Client: Which surface of the target does the binder cover?

Consultant: A mostly helical face, with nonpolar side chains flanked by charged ones. Which sequences are we working from?

Client: The target is a Radical SAM core domain-containing protein from Nitrospira sp. KM1, possibly just one domain of it: MNYDLMKDLVGMGANLTMNTTVNYDQLMDLLAIAKVSGSHITIGFAVSYDHLRELATIGGNQITFVL

The starting antibody Fv is: VH: QVQLVQSGAEVKKPGSSVKVSCKASGGSSSNDIIGWVRQAPGQGLEWVGSVLLFYNKANYARKFQGRVTITADKSSNIAYMELTSLRFEDTAVYYCARDSYRYSSGSSSGLSFALDVWGQGTTVTVSS VL: QSALTQPPSASGSPGQSVTISCTGTYNNIGDYKYVSWYQQHAGKVPKLMIFENNKRPSGVPDRFSGSKSGNTASLTVSGLQAEDEADYYCSSFDWFDNYTVFGGGTKLTVL

Predicted structure:
Amino acid sequence: MNYDLMKDLVGMGANLTMNTTVNYDQLMDLLAIAKVSGSHITIGFAVSYDHLRELATIGGNQITFVL
Amino acid sequence: QVQLVQSGAEVKKPGSSVKVSCKASGGSSSNDIIGWVRQAPGQGLEWVGSVLLFYNKANYARKFQGRVTITADKSSNIAYMELTSLRFEDTAVYYCARDSYRYSSGSSSGLSFALDVWGQGTTVTVSS
Amino acid sequence: QSALTQPPSASGSPGQSVTISCTGTYNNIGDYKYVSWYQQHAGKVPKLMIFENNKRPSGVPDRFSGSKSGNTASLTVSGLQAEDEADYYCSSFDWFDNYTVFGGGTKLTVL
């Protein structure tokens, strides 16, 4: 699944479970759109510890990690 | 160059409704967020809500929940803000602005929201 | 009452530096949060001067600078000029309640 499709789904308000890696800037884009659309995002891929801390701090109840 | 052009001034009675339009031109993106900010006379800036222009999905400040509806029409690139049950304290200039949530280039910048392009404002006066 | 606290006024003479503070909470200015600053001349629309704490949009002079320490952001205007007389607002996103918040504004007077 490519990034443009993920963005459309989040913009339309669908929740995502992401098994495919996107770069961190793309992930931030998806989260920004979700903050307006209300979508929930589940991250099923590894990110760095510092990125996990940031995502946990700003993602709130709209983000889930699969560890 | 992105430009935002708003509808003209409105004079309304208490208890009525107003709908302000904001047309975006000069460039567009499926990422475009249009925010609505108001400013009562002599007062500061107050966020009302935002909408994804392409997807017509909106969020609202809690203060306005139940009285405001923000919508968008992607085919015309027009965002709308409708405020109902108007009160005297709703007298204000209402701005639309483009929210540039990724403004920096380069490495991970984190998520920030900034209003980089502003409409000219629409004065709404609520009087008997 | 605004969730971001700014002094209601600030002043300086031409050529001097003035710093305007903006104090919030961990949820809107703390770690991983970003502050923007807006300038508004009387009767005009706001203009973005600083985004992401310390970055300037194209066309904003480098005498406008921003910084953040803890839950306090600062806007510094150096080489103060008459045209800098305006209202200045800080802004951030409150990640706990998902809304944009503005400071109460600071009226900057050039003496």

Consultant: I number each chain sequentially, without an antibody scheme. Binder residues are marked heavy or light, and the rest belong to the target. All structures and outcomes here are computed, with no experiment behind them.

Client: We begin with heavy S30K + light K33S. Heavy S30, in CDR-H1, hydrogen-bonds to K7, and light K33, in CDR-L1, only grazes T57.

Consultant: Predicted affinity increases, making this the running best. Heavy K30 forms a salt bridge with D8, while light S33 has no stable contact. The charge pairing is a plausible cause, though either swap could contribute.

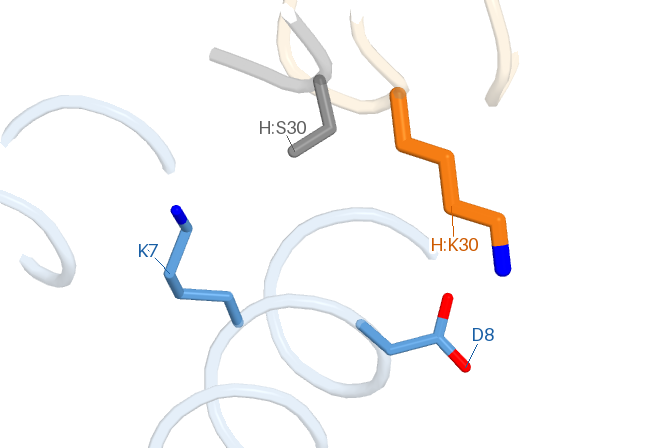
Heavy S30K near K7 and D8, with the old side chain gray, the new one orange and target residues blue. The close-ups each come from a single predicted structure, whose polar contacts are dashed; the text goes by what most predictions agree on, which may be fewer bonds.

Client: What about heavy G110S + light Y32R? Heavy G110, in CDR-H3, hydrogen-bonds to E54 through its backbone, and light Y32, in CDR-L1, lies against E54, T57 and I58.

Consultant: That ranks far worse. Heavy S110 merely brushes M28 and lacks the backbone bond. Light R32 makes a salt bridge with E54 but lets go of T57. Losing the glycine, the aromatic ring or both may outweigh the new charge pair.

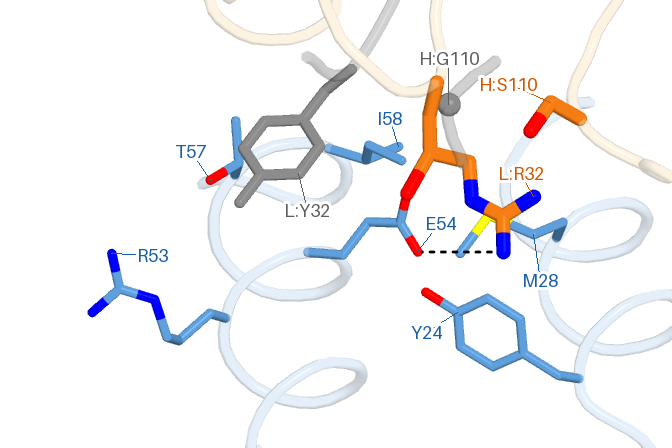
Light Y32R and heavy G110S with Y24, M28, R53, E54, T57 and I58.

Client: And heavy Y55R? This CDR-H2 tyrosine hydrogen-bonds to D8 and rests on D8, G11 and M12.

Consultant: Predicted affinity is much lower. No reliable binding pose emerges, so I cannot describe new contacts. Arginine might seem a match for D8, but it is probably a poor substitute for a flat ring over G11 and M12.

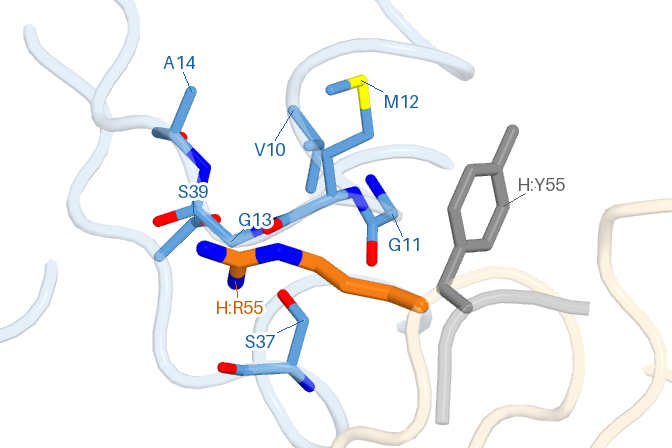
Heavy Y55R overlaid on the earlier pose, near G11, M12, G13 and S37.

Client: Next is heavy S50D + heavy G110L. Heavy S50, in CDR-H2, scarcely reaches V36, and heavy G110 has its backbone bond to E54.

Consultant: The variant is expected to be a much weaker binder. The pose shifts, with heavy L110 against A32 and I33 and heavy D50 still marginal at V36. Bulk in place of glycine may displace the loop, or a charge beside nonpolar V36 may be costly.

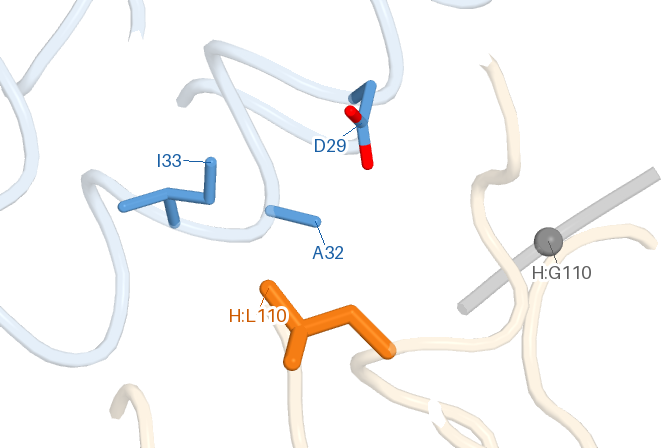
Heavy G110L near D29, A32 and I33, with the old binder overlaid on the new pose.

Client: How does heavy N31T fare? The CDR-H1 asparagine hydrogen-bonds to K7.

Consultant: It ranks better and joins the running best. Heavy T31 trades that bond for packing on I33, which likely suits a small branched side chain. Elsewhere, heavy Y103 gains contact with Y24, heavy S109 bonds to E54, and light Y26 meets T57.

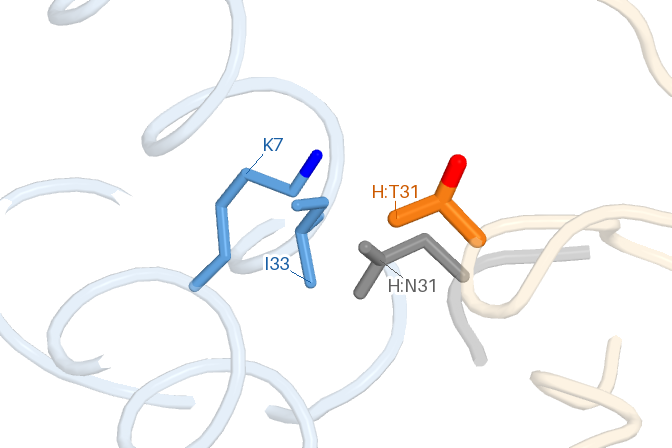
Heavy N31T with K7 and I33.

Client: Now heavy Y55N + light Y26S. Heavy Y55 covers D8, G11 and M12, and light Y26, in CDR-L1, leans on T57.

Consultant: Predicted affinity decreases sharply, and the model finds no dependable pose. Both rings give way to small polar groups. Given the arginine result, I suspect heavy position 55, but this round cannot separate them.

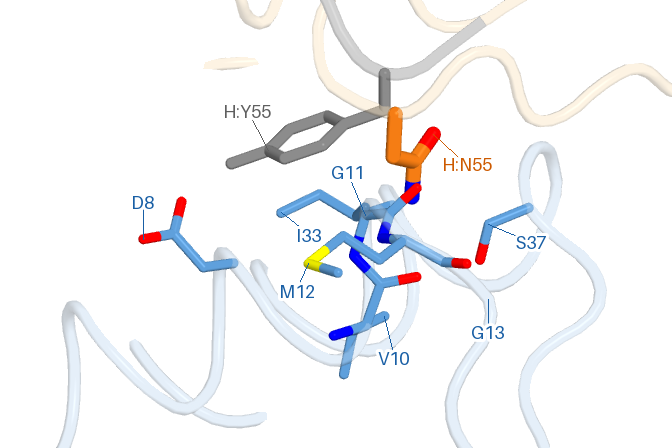
Heavy Y55N overlaid on the earlier pose, near D8, G11, M12 and I33.

Client: What of heavy Y103L + heavy F113L, both in CDR-H3? The tyrosine contacts Y24, D25 and M28, and the phenylalanine A32 and K35.

Consultant: Predicted affinity is lower. Neither leucine keeps a lasting contact, and heavy Y101 loses D29 and A32, although heavy R102 gains a salt bridge with D29. Leucine may lack the reach of the rings at one or both sites.

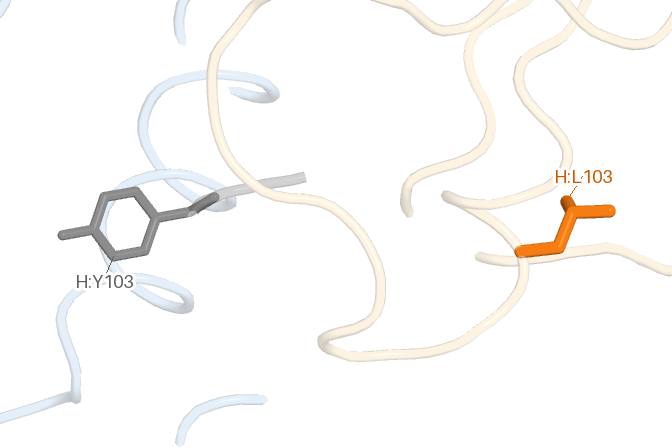
Heavy Y103L, with the old binder overlaid on the new pose and no target residue close enough to draw.

Client: And heavy Y101L, in the same loop? That tyrosine hydrogen-bonds to D29 and sits against D29 and A32.

Consultant: This ranks worse. Heavy L101 touches I33 instead and cannot bond to D29, while heavy Y103 loses Y24 and M28. The tyrosine seems to help seat its neighbors as well.

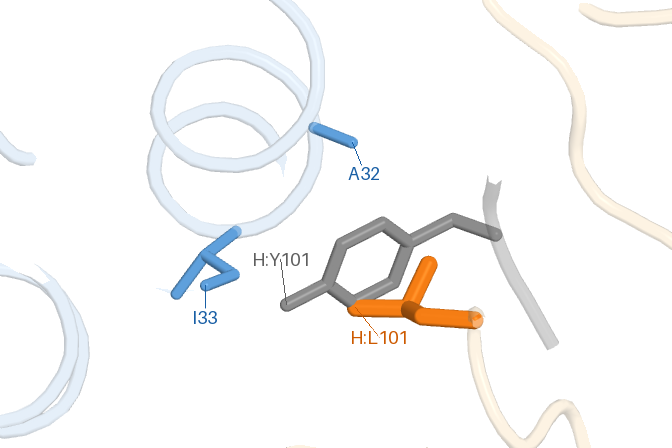
Heavy Y101L near A32 and I33, with the old binder overlaid on the new pose.

Client: Then heavy D99M. This aspartate, at the base of CDR-H3, has no consistent target contact.

Consultant: Predicted affinity is higher, so the swap is carried forward. Heavy M99 only skims V36, which explains little. Further along, heavy Y103 now packs against and hydrogen-bonds to E54, though heavy N59 loses its bond to the K35 backbone. Removing a charge near nonpolar surface, or reshaping the loop, might account for the gain.

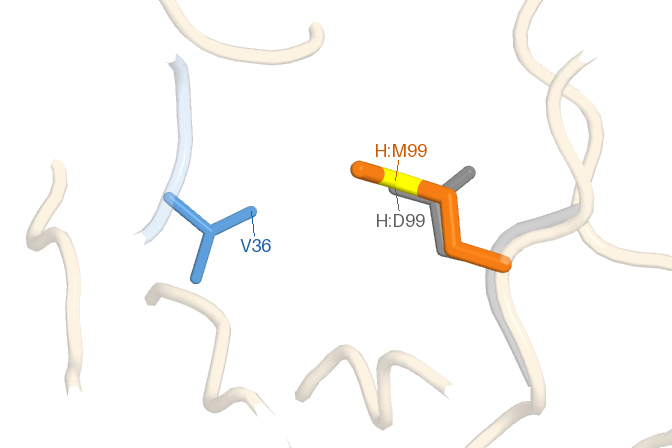
Heavy D99M with V36.

Client: What happens with heavy I33P? The CDR-H1 isoleucine rests on V36.

Consultant: Predicted affinity decreases. Heavy P33 still meets V36, but heavy L52 loses the target's I33 and heavy Y103 loses E54. Proline's constrained backbone may unsettle the surrounding loops.

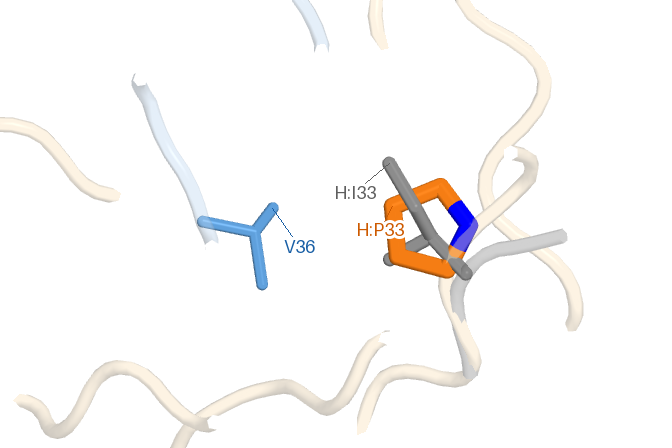
Heavy I33P with V36.

Client: Suppose we take heavy Y55L, replacing the tyrosine that bonds to D8 and covers G11 and M12?

Consultant: It is expected to be a weaker binder. A pose survives, but heavy L55 contacts only G11. Nonpolar bulk apparently does part of the job, while tyrosine spans the patch and adds a hydroxyl for D8.

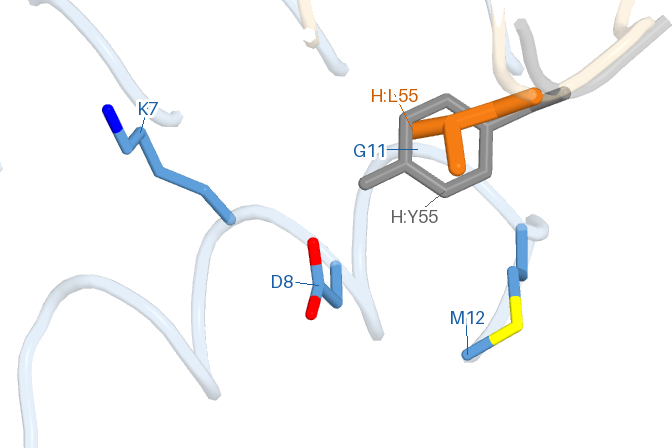
Heavy Y55L with K7, D8, G11 and M12.

Client: And light F93Y? This CDR-L3 ring lies along K35.

Consultant: Predicted affinity is essentially unchanged, so the running best stands. Light Y93 packs on K35 just as phenylalanine does, and the hydroxyl appears to add nothing.

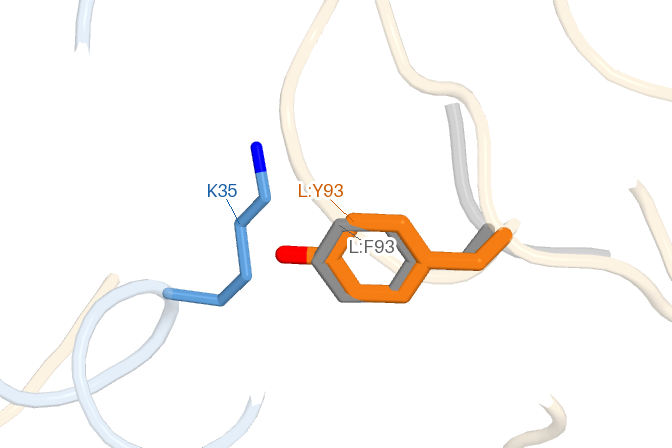
Light F93Y with K35.

Client: How about light N53D, in CDR-L2? The asparagine makes no regular contact with the target.

Consultant: It ranks about the same and is not kept. The aspartate also stays clear, presumably too distant for its charge to matter.

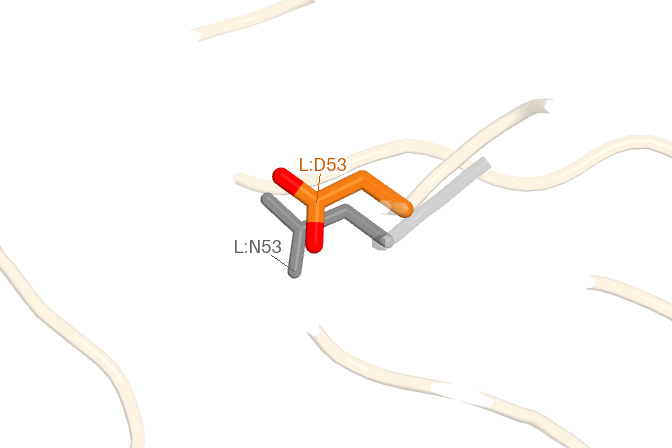
Light N53D, with no target residue close enough to draw.

Client: Next, heavy T31V, where the threonine sits against the target's I33.

Consultant: There is no real change in predicted affinity, and threonine stays. The similarly shaped valine keeps the I33 contact, suggesting that shape counts here more than the hydroxyl.

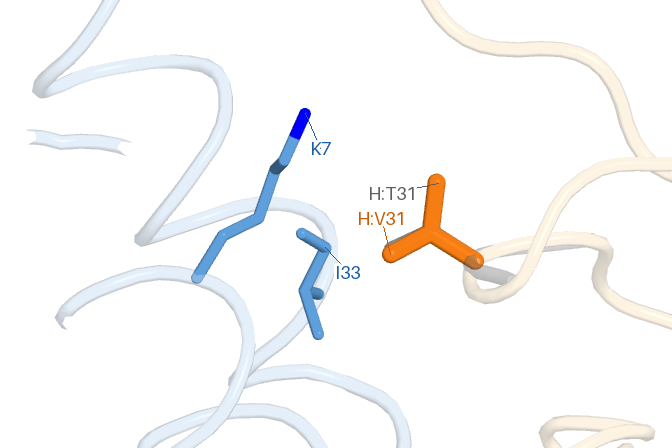
Heavy T31V with K7 and I33.

Client: What about heavy Y55T + heavy Y103L? Heavy Y55 holds D8, G11 and M12, while heavy Y103 spans Y24, D25, M28 and E54, hydrogen-bonding to E54.

Consultant: The pair ranks worse. Heavy T55 touches G11 and M12 and bonds to the G11 backbone, but misses D8. Heavy L103 again finds no stable partner. Either loss could be responsible.

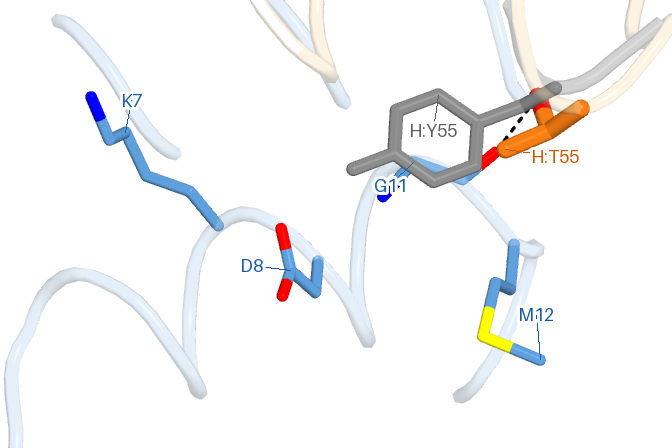
Heavy Y55T with K7, D8, G11 and M12.

Client: And heavy S109N? This CDR-H3 serine hydrogen-bonds to E54.

Consultant: Predicted affinity holds about level, and the swap is left out. Heavy N109 hardly reaches E54, so the serine's bond seems dispensable, perhaps because other residues also engage that glutamate.

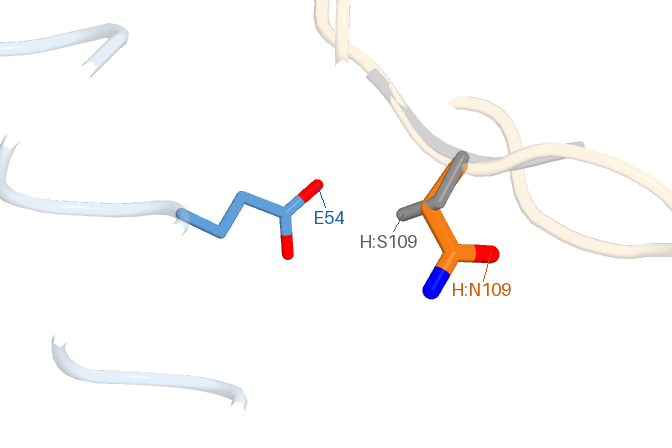
Heavy S109N with E54.

Client: Now heavy S109L + light Y32T. The serine bonds to E54, and the tyrosine covers R53, E54, T57 and I58.

Consultant: This ranks level with the running best, which stays as it is. Heavy L109 nestles among Y24, M28, H51, E54 and L55, with a backbone bond to E54. Light T32 retains only E54 and I58, and heavy Y103 loses Y24 and E54. Gains and losses may cancel, but neither swap appears alone.

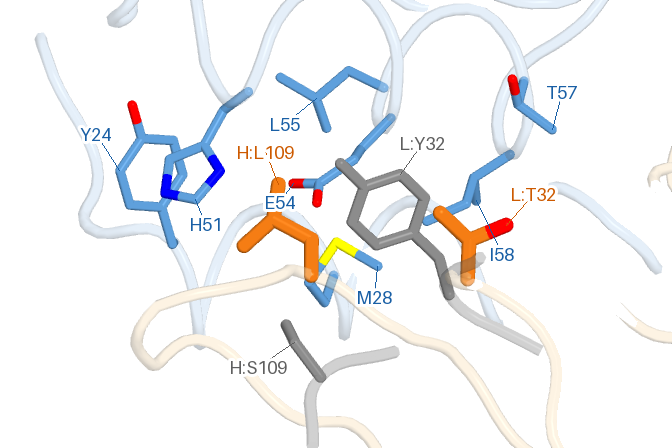
Heavy S109L and light Y32T among Y24, M28, H51, E54, L55, T57 and I58, with the old binder overlaid on the new pose.

Client: Which design comes out best overall?

Consultant: The one with heavy S30K + heavy N31T + heavy D99M + light K33S. Its predicted affinity is far higher than the starting design's, and its interface is modelled with confidence.

Its sequence is: VH: QVQLVQSGAEVKKPGSSVKVSCKASGGSSKTDIIGWVRQAPGQGLEWVGSVLLFYNKANYARKFQGRVTITADKSSNIAYMELTSLRFEDTAVYYCARMSYRYSSGSSSGLSFALDVWGQGTTVTVSS VL: QSALTQPPSASGSPGQSVTISCTGTYNNIGDYSYVSWYQQHAGKVPKLMIFENNKRPSGVPDRFSGSKSGNTASLTVSGLQAEDEADYYCSSFDWFDNYTVFGGGTKLTVL

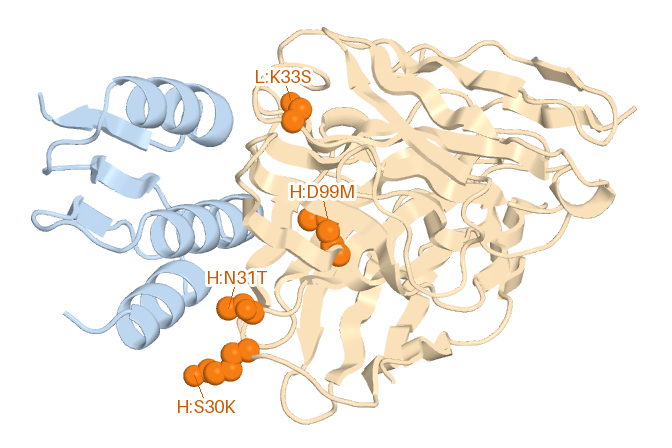
The final complex, with the target pale blue, the binder pale orange and side chains that differ from the start as orange spheres.

Client: So what does this target want from a binder?

Consultant: The predictions favor aromatic and nonpolar coverage of its helices, with polar partners for the acidic residues. Tyrosine is preferred at heavy 55, over D8, G11 and M12, and at heavy 101, by A32. Heavy Y103, heavy F113 and heavy G110 also look worth keeping, though they change only in paired swaps.

Around the target's I33 and V36, the favored set is threonine or valine at heavy 31, isoleucine at heavy 33 and methionine rather than aspartate at heavy 99, alongside the unchanged heavy L52. Lysine at heavy 30 pairs with D8, though it shares its credit with light S33. Either phenylalanine or tyrosine serves at light 93, joining light W95 and light N98 at K35, while light Y32 covers the stretch around E54 and T57. Heavy 109 and light 53 appear tolerant.

The predictions argue against replacing heavy Y55, exchanging the CDR-H3 rings for leucine, putting proline at heavy 33 and, less certainly, adding a side chain at heavy 110. Nor does a new salt bridge guarantee higher predicted affinity when packing is lost along the way.